# Interface mutations in a minibinder against bacterial dihydrofolate reductase

Target, a bacterial dihydrofolate reductase: MNITLIAAASENSVIGRKGAIPWKLPEDFRHFHVVTTGKPIIMGRKTHESIGRVLPGRRNIVVTRQDMEIDGCEVVHSIEEAIALLERDGVEEACVIGGGEIYAQALPFATHIDLTRVHMDVPNGDAFFPAFSGTEWREVSRQRHEADEEHAVPFTFLLYEKK

Starting minibinder, 69 residues: MKEEKIKELYEKVKKFYSENGEKFDFFSLEDFKEFSYSEFVDFAMMYFGFQYKEVAKKFYKMVDKIFSQ

A model of the two together, with the target as the first chain:
């Protein structure tokens, strides 16, 4: 099964600050929608709570250590449990959508990183994308988008494959 | 009409950004008219759900009504 971490992060690896994303990038919105639609999505409990509902068209899998039920979601207690559940169902690809702790926990199992590098520095970030090694990860695709009328900053879609 | 409700939704988003001292110019009304149900939900998640949870809840409810018909 392919496991893709999908994220947008600043040059200094910020994915969030005070529960917010400090950029507005329509093309990254479209990219996220295209990549995740029709695939199971794996997220932490805090990420689910921030979203505030089930994301339609995708199996929503919430990772938490708590024994709880979340309407419309499948609740598991680890990334390993999420993987086992999906493999049992014959799933070929799943996306990990955050947050920072869940990205870090999923990284050892990930086969792909789909990273939007937002070419700005964000001071005082409170959620980060984990560091990953160029000795373990190969860049296989790169598509830079310049700033334009709808995008105040340039950004680059980067796809990495586990070596 | 679904289109009329989408236009109403778009105007509410513009008003929200204006009240926060910002211009909503990174999506057009034509973009909203082409959004699927799941695109509206993803939009609210990205632009409201992480920072403006109550706005996101209202937005989700409006979208649910538009697409439940």
């Amino acid at each position: 099964m392919n496991i893709t971490l999908i994220a947008a992060a600043s040059e200094n690896s910020v994915i969030g600050r005070k529960g917010a994303i400090p950029w507005k990038l329509p093309e990254d919105f479209r990219h996220f929608h295209v990549v995740t639609t029709g695939k199971p999505i794996i997220m932490g409990r805090k990420t689910h709570e921030s979203i505030g509902r089930v994301l339609p068209g995708r199996r929503n899998i919430v990772v938490t250590r708590q024994d709880m039920e979340i309407d419309g979601c499948e609740v598991v207690h680890s990334i390993e449990e999420a993987i086992a559940l999906l493999e049992r169902d014959g799933v070929e690809e799943a996306c990990v959508i955050g947050g920072g702790e869940i990205y870090a926990q999923a990284l050892p199992f990930a086969t792909h990183i789909d990273l939007t590098r937002v070419h700005m520095d964000v001071p005082n970030g409170d959620a980060f994308f984990p560091a990953f090694s160029g000795t373990e990860w190969r860049e296989v695709s790169r598509q830079r988008h310049e700033a334009d009328e709808e995008h105040a900053v340039p950004f680059t879609f980067l796809l990495y494959e586990k070596k | 009409m679904k289109e009329e409700k989408i236009k109403e939704l778009y105007e509410k988003v513009k008003k929200f950004y204006s009240e926060n001292g910002e211009k909503f110019d990174f999506f057009s009304l034509e973009d909203f008219k082409e959004f699927s149900y799941s695109e509206f939900v993803d939009f609210a998640m990205m632009y409201f759900g992480f920072q403006y949870k109550e706005v996101a809840k209202k937005f989700y409810k409006m979208v649910d009504k538009i697409f439940s018909q």

The target site combines nonpolar residues, including P26, F29, F32, I51, L55 and P56, with charged ones such as K24, R30, R53 and R58. The binder meets it mainly through helix 3 and nearby loops. All structures and binding effects described here are computed, and none is measured. Each step is compared with the working design, the best one so far, which is initially the starting sequence.

## Helix 3 and its flanking loops

Step 1 changes D to M at position 42, Q to N at position 51 and D to Q at position 64. Binder D42 touches target F29, hydrogen-bonds to H33 and forms a salt bridge with R58. Binder Q51 shares a backbone hydrogen bond with target G19, while binder D64 pairs with target R53. The variant is predicted to bind far less tightly than the working design, and no reliable pose emerges. Removing both acidic partners of target arginines is a plausible cause, but the mutations are not separated.

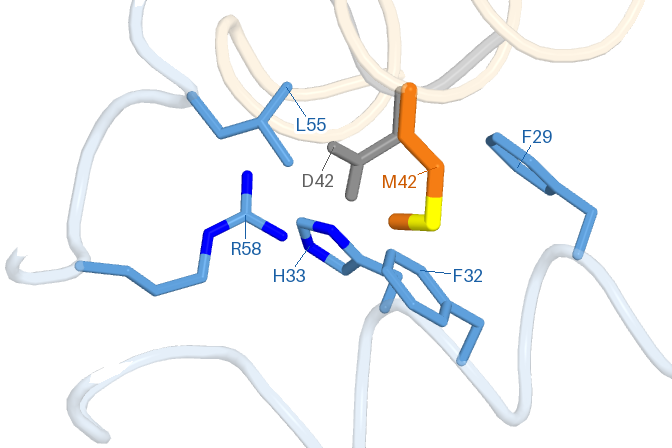
D to M at position 42, overlaid on the earlier pose, with the old side chain gray, the new one orange and target F29, H33 and R58 blue. Each close-up shows one of several predicted models, with close polar atoms joined by dashes; the text goes by what most predictions agree on, which may be fewer bonds.

Step 2 changes M to F at position 45, M to W at position 46 and F to I at position 50. The original residues together cover target F29, F32, S50, I51 and L55. This binder is a weaker predicted hit. Its F45 keeps the same partners, its W46 additionally reaches target I21 and D28, and its I50 trades target I51 for G19. Rigid rings may fit less well than flexible methionines, despite their wider reach.

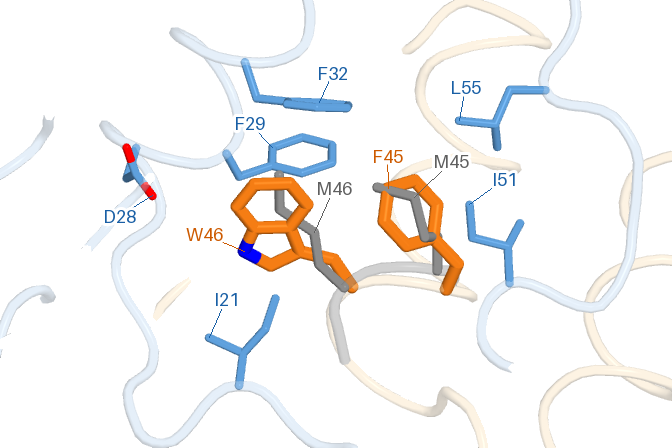
M to W at position 46 and M to F at position 45, with target I21, F29, F32 and L55.

Step 3 changes F to I at position 26, Y to W at position 47 and F to L at position 50. Binder F26 lies against target K24 and P26, binder Y47 against target K24, and binder F50 against target S50 and I51. The modelled interaction is greatly weakened. The binder cannot be placed with confidence, so contacts do not reveal which replacement matters.

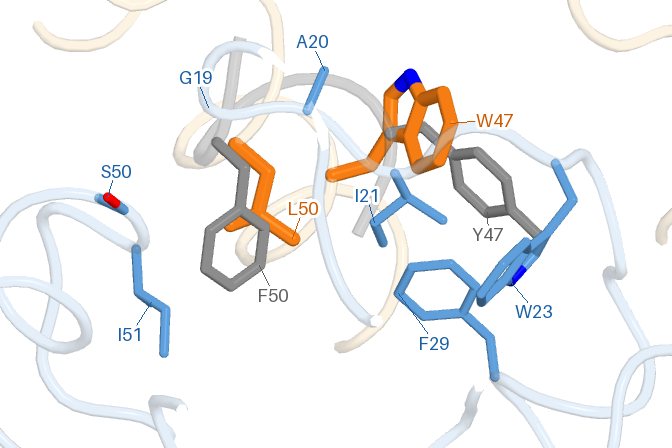
F to L at position 50 and Y to W at position 47, with target I21, W23, F29 and S50.

Step 4 changes D to L at position 25, S to H at position 38 and D to P at position 42. Binder D25 grazes target E150, binder S38 rests on target P56, and binder D42 engages target F29, H33 and R58. In predicted binding, the result is far inferior, with no dependable pose. Proline may both remove the polar bonds and distort helix 3, though its share is unknown.

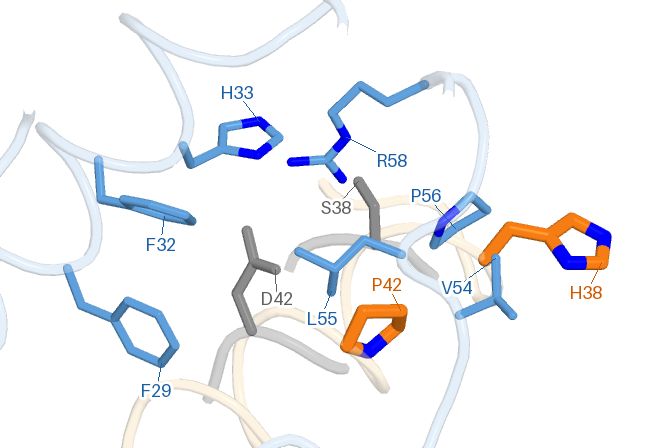
D to P at position 42 and S to H at position 38, with target H33, P56 and R58.

Step 5 changes Y to V at position 37, where the tyrosine hydrogen-bonds to target R53 and lies against P56. The variant is expected to bind much less tightly, and its placement is uncertain. Valine lacks the hydroxyl and is probably too short to span both target residues.

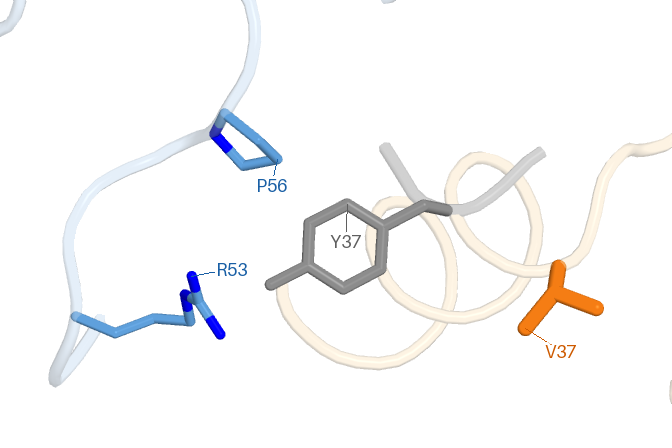
Y to V at position 37, overlaid on the earlier pose, with target R53 and P56.

Step 6 changes E to K at position 3, Y to F at position 47 and F to G at position 50. Binder E3 has no lasting target contact, whereas the two rings touch target K24, S50 and I51. This binder is a far weaker computed hit and lacks a convincing pose. Glycine may loosen the loop and leave target surface uncovered, but no mutation is isolated.

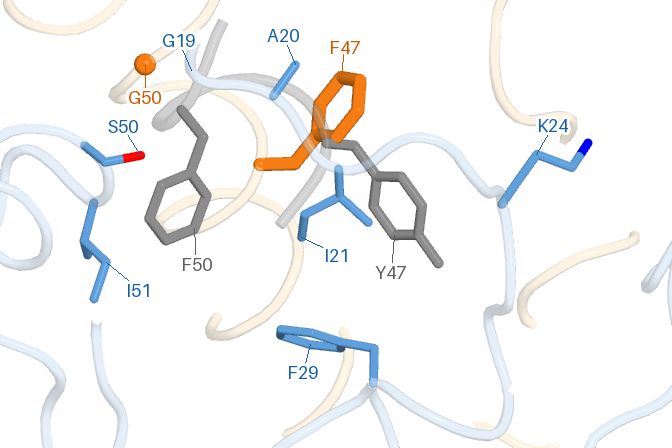
F to G at position 50 and Y to F at position 47, with target K24, S50 and I51.

Step 7 changes S to T at position 38, D to V at position 42 and F to M at position 43. Binder S38 touches target P56, binder D42 bonds to target H33 and R58, and binder F43 meets target F29. The predicted interaction is weakened. Binder T38 and M43 keep those partners, while V42 contacts target F29 and F32 without the polar bonds. New hydrogen bonds elsewhere, to target H33 and the L25 backbone, apparently fail to compensate.

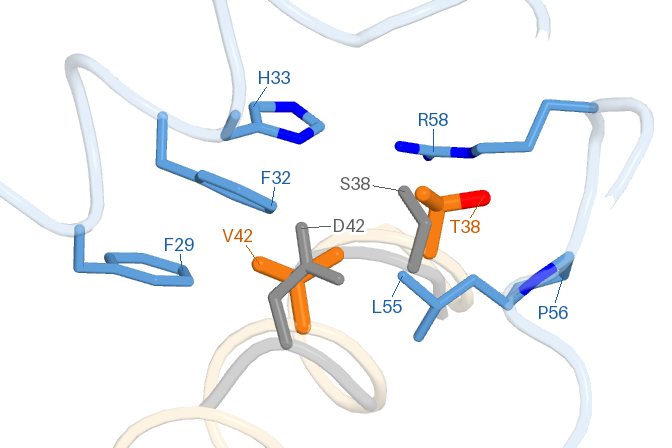
D to V at position 42 and S to T at position 38, with target F29, F32, H33, P56 and R58.

## Contacts with target E149, E150 and K24

Step 8 changes D to N at position 25, a loop residue that only brushes target E150. In predicted binding, the mutation makes the binder superior to the working design, and it is carried forward. Binder N25 hydrogen-bonds to the backbone of target E149. Elsewhere, binder F27 gains target R30 and binder E22 loses its salt bridge to target K24. A neutral amide probably suits this acidic loop because it can donate a hydrogen bond and avoids charge repulsion.

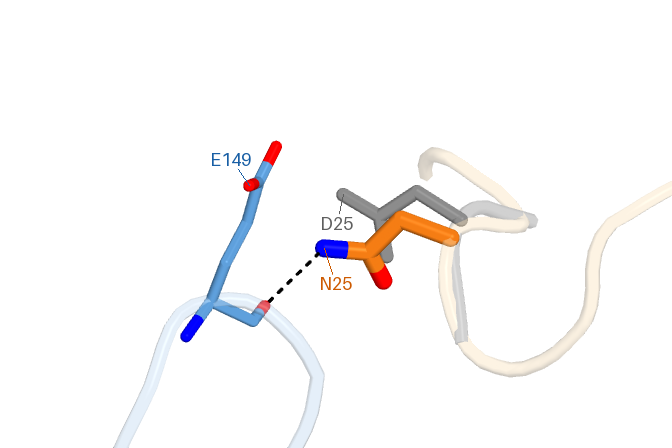
D to N at position 25, with target E149.

Step 9 changes Y to G at position 17, removing a helix 1 ring that rests on target K24. The variant is predicted to bind far less tightly. Glycine makes no steady contact, and binder F27 and M46 lose target R30 and F32, respectively. Lost packing and a less stable helix likely outweigh the return of the binder's E22 salt bridge.

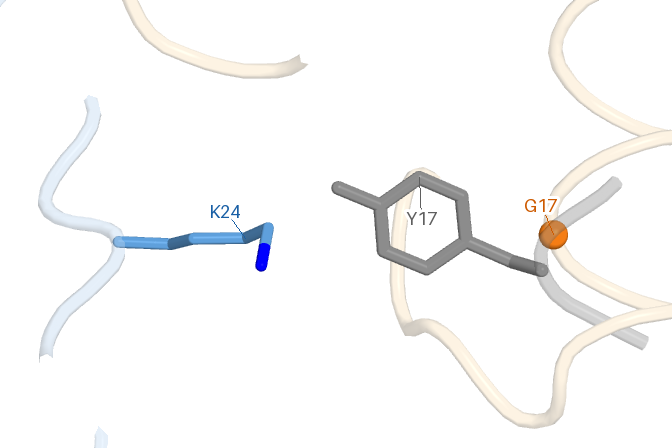
Y to G at position 17, with target K24.

## The target surface from F29 to R58

Step 10 changes E to I at position 39, where the helix 3 glutamate lies against target F29 and H33. This binder is a much weaker predicted hit. Isoleucine keeps both partners, but binder F35 loses target F29. A branched side chain may disturb neighbouring packing, although the contacts hardly explain so large an effect.

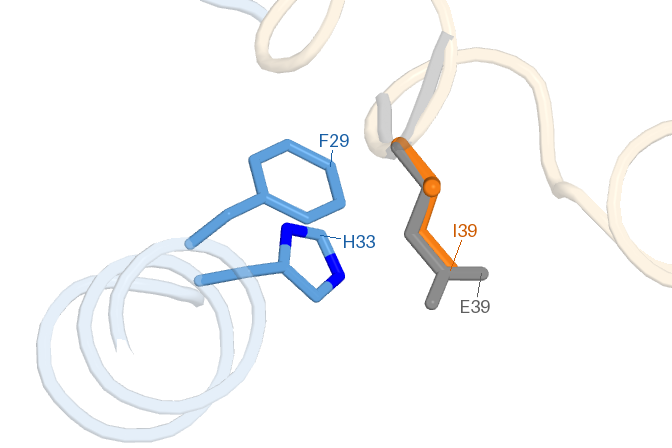
E to I at position 39, with target F29 and H33.

Step 11 changes only D to W at position 42, replacing the partner of target H33 and R58. The computed interaction is severely weakened, and no trustworthy pose remains. Together with the methionine, proline and valine variants, this suggests a need for a small carboxylate here, with tryptophan's bulk a possible further penalty.

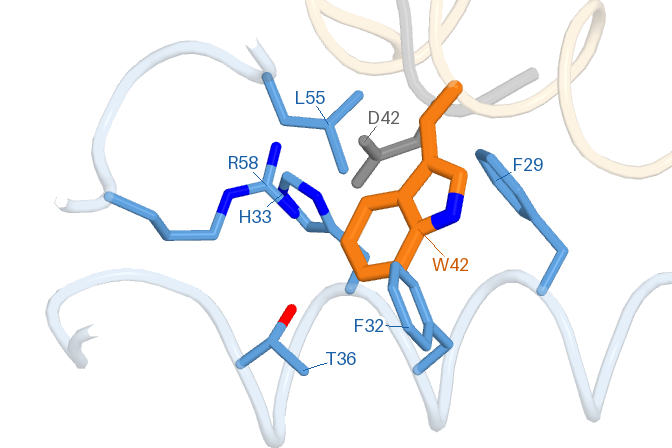
D to W at position 42, overlaid on the earlier pose, with target F32, H33, T36 and R58.

Step 12 changes Y to D at position 60 in helix 4. The tyrosine hydrogen-bonds to the backbone of target I51 and leans on R53. In modelled binding, the variant is inferior. Aspartate forms a salt bridge with target R53, but the backbone bond disappears and binder F50 loses target I21 and I51. An added charge pair seems not to replace the tyrosine's reach.

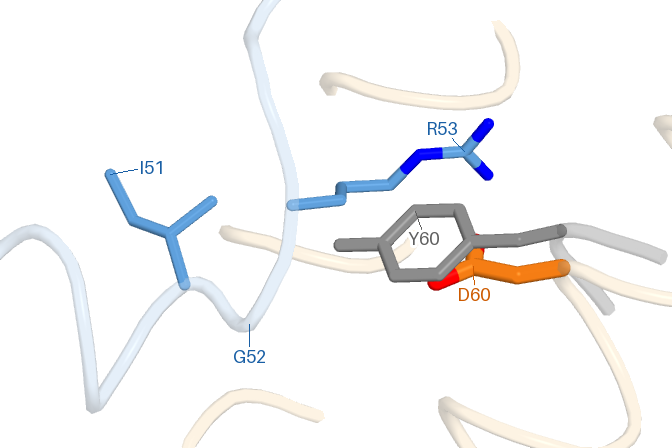
Y to D at position 60, with target I51, G52 and R53.

Step 13 changes F to Y at position 27, E to Q at position 39 and K to L at position 53. Binder F27 covers target P26, F29 and R30, binder E39 meets target F29 and H33, and binder K53 skims target E49 and S50. The variant is expected to bind far less tightly. Binder Y27 gains a hydrogen bond to the target P26 backbone but loses R30, and binder Q39 loses target F29. The binder's N25 hydrogen bond and its D31 salt bridge to target R30 also vanish, suggesting a cost spread across the interface.

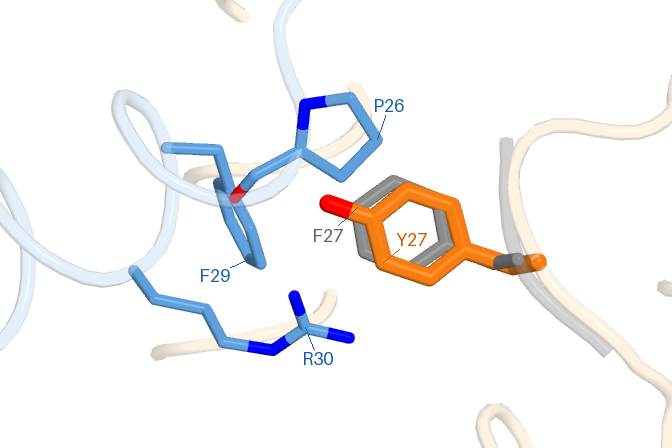
F to Y at position 27, with target P26, F29 and R30.

Step 14 changes M to I at position 45, a helix 3 residue nestled among target F32, I51 and L55. This binder is a far weaker predicted hit. Isoleucine no longer reaches target F32, and binder F50 loses target I51. The patch probably favors a long, flexible side chain, consistent with the phenylalanine variant in step 2.

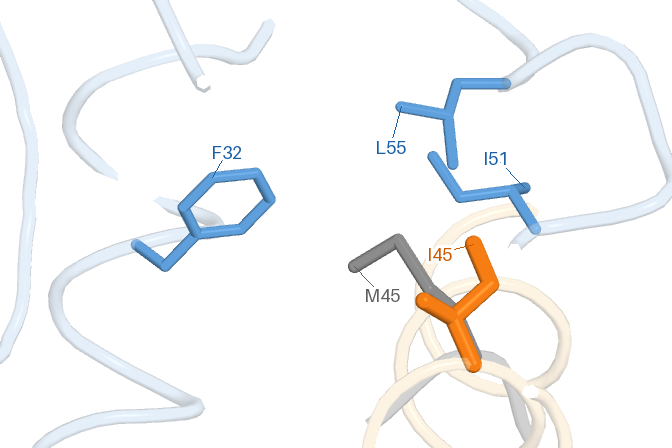
M to I at position 45, with target F32, I51 and L55.

## The target segment from G19 to P26

Step 15 changes Y to F at position 47, where the helix 3 tyrosine contacts target K24. The predicted interaction is strengthened, and the mutation joins the working design. Binder F47 touches target P26 as well as K24, while binder F50 gains target A20. Without its hydroxyl, the ring may settle better against nonpolar surface. The loss in step 6 therefore probably arises from the accompanying mutations.

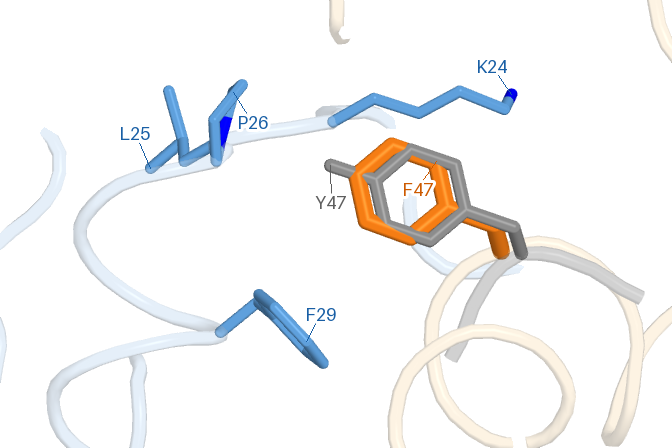
Y to F at position 47, with target K24, L25, P26 and F29.

Step 16 changes F to A at position 47, removing that ring from target K24 and P26. In computed binding, the variant is far inferior. Alanine has no persistent contact, and the bonds from binder N25 and D31 to target E149 and R30 are lost. The ring likely helps seat the surrounding interface.

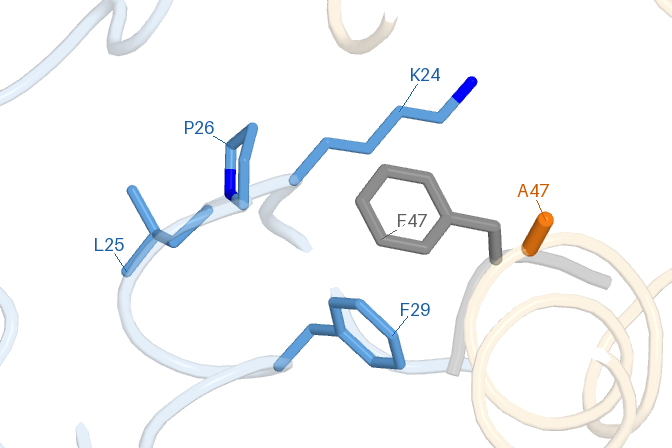
F to A at position 47, with target K24, L25, P26 and F29.

Step 17 changes F to G at position 26, F to W at position 43 and Q to K at position 51. Binder F26 covers target K24 and P26, binder F43 meets target F29, and binder Q51 lightly touches target G19 and A20. The variant is predicted to bind much less tightly, with no well-defined pose. Removing one ring and enlarging another could both contribute.

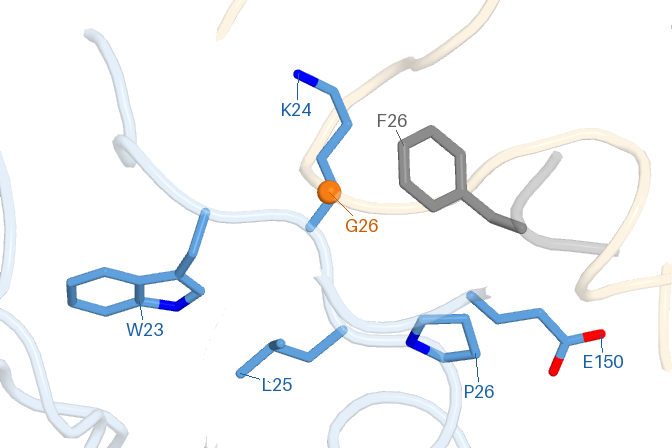
F to G at position 26, overlaid on the earlier pose, with target K24, P26 and E150.

Step 18 changes F to K at position 26, replacing the loop's ring beside target K24 and P26. This binder is a far weaker modelled hit. Lysine keeps target P26, forms a salt bridge with E27 and makes a backbone hydrogen bond to E150, but leaves K24. Binder D31 and F50 also lose target R30 and A20, respectively. The new polar contacts appear to be a poor exchange for aromatic packing.

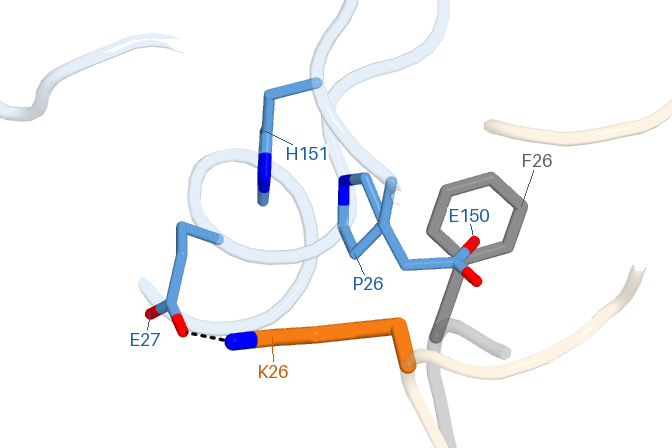
F to K at position 26, with the earlier binder overlaid on the new pose beside target P26, E27 and E150.

Step 19 changes F to Y at position 26, F to L at position 40 and F to P at position 50. Binder F26 contacts target K24 and P26, binder F40 has no steady target partner, and binder F50 touches target G19, A20 and S50. The predicted interaction is strengthened, and all three mutations are kept. Binder Y26 retains the ring's contacts, L40 stays unengaged, and P50 meets target G19, I21 and S50. Proline may stiffen the loop in a useful shape, but no single mutation can take the credit.

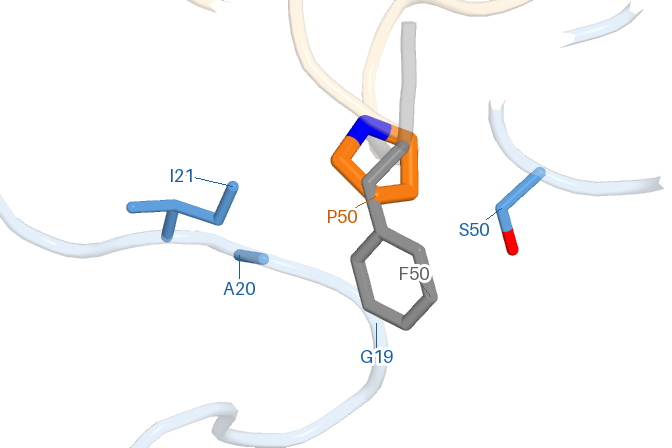
F to P at position 50, with target G19, A20, I21 and S50.

## The whole interface

The best design overall comes from step 19: MKEEKIKELYEKVKKFYSENGEKFNYFSLEDFKEFSYSELVDFAMMFFGPQYKEVAKKFYKMVDKIFSQ

It carries N25, Y26, L40, F47 and P50, and is predicted to bind far better than the starting design.

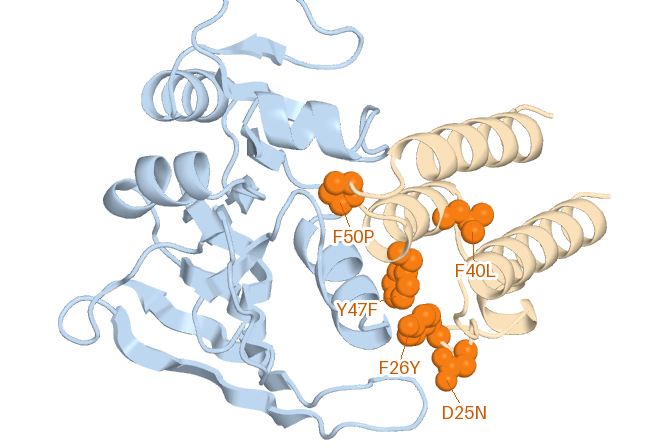
The final complex, with the target pale blue, the binder pale orange and side chains that differ from the start as orange spheres.

The predictions favor a helix 3 that offers tyrosine at position 37 to target R53 and P56, aspartate at 42 to target H33 and R58, and methionine at 45 to target F32, I51 and L55. Around target K24 and P26, they favor aromatic residues at binder positions 17, 26 and 47, with phenylalanine preferred at 47. Asparagine at binder position 25 suits the target's acidic loop, and tyrosine at 60 reaches the target I51 backbone. Binder position 50 need not be aromatic, since proline is accepted alongside Y26 and L40.

The predictions argue against stripping the rings at binder positions 17, 26, 37, 47 and 60, placing isoleucine at 39 or 45, or making 42 nonpolar. They also disfavor gaining a salt bridge at the expense of an aromatic contact.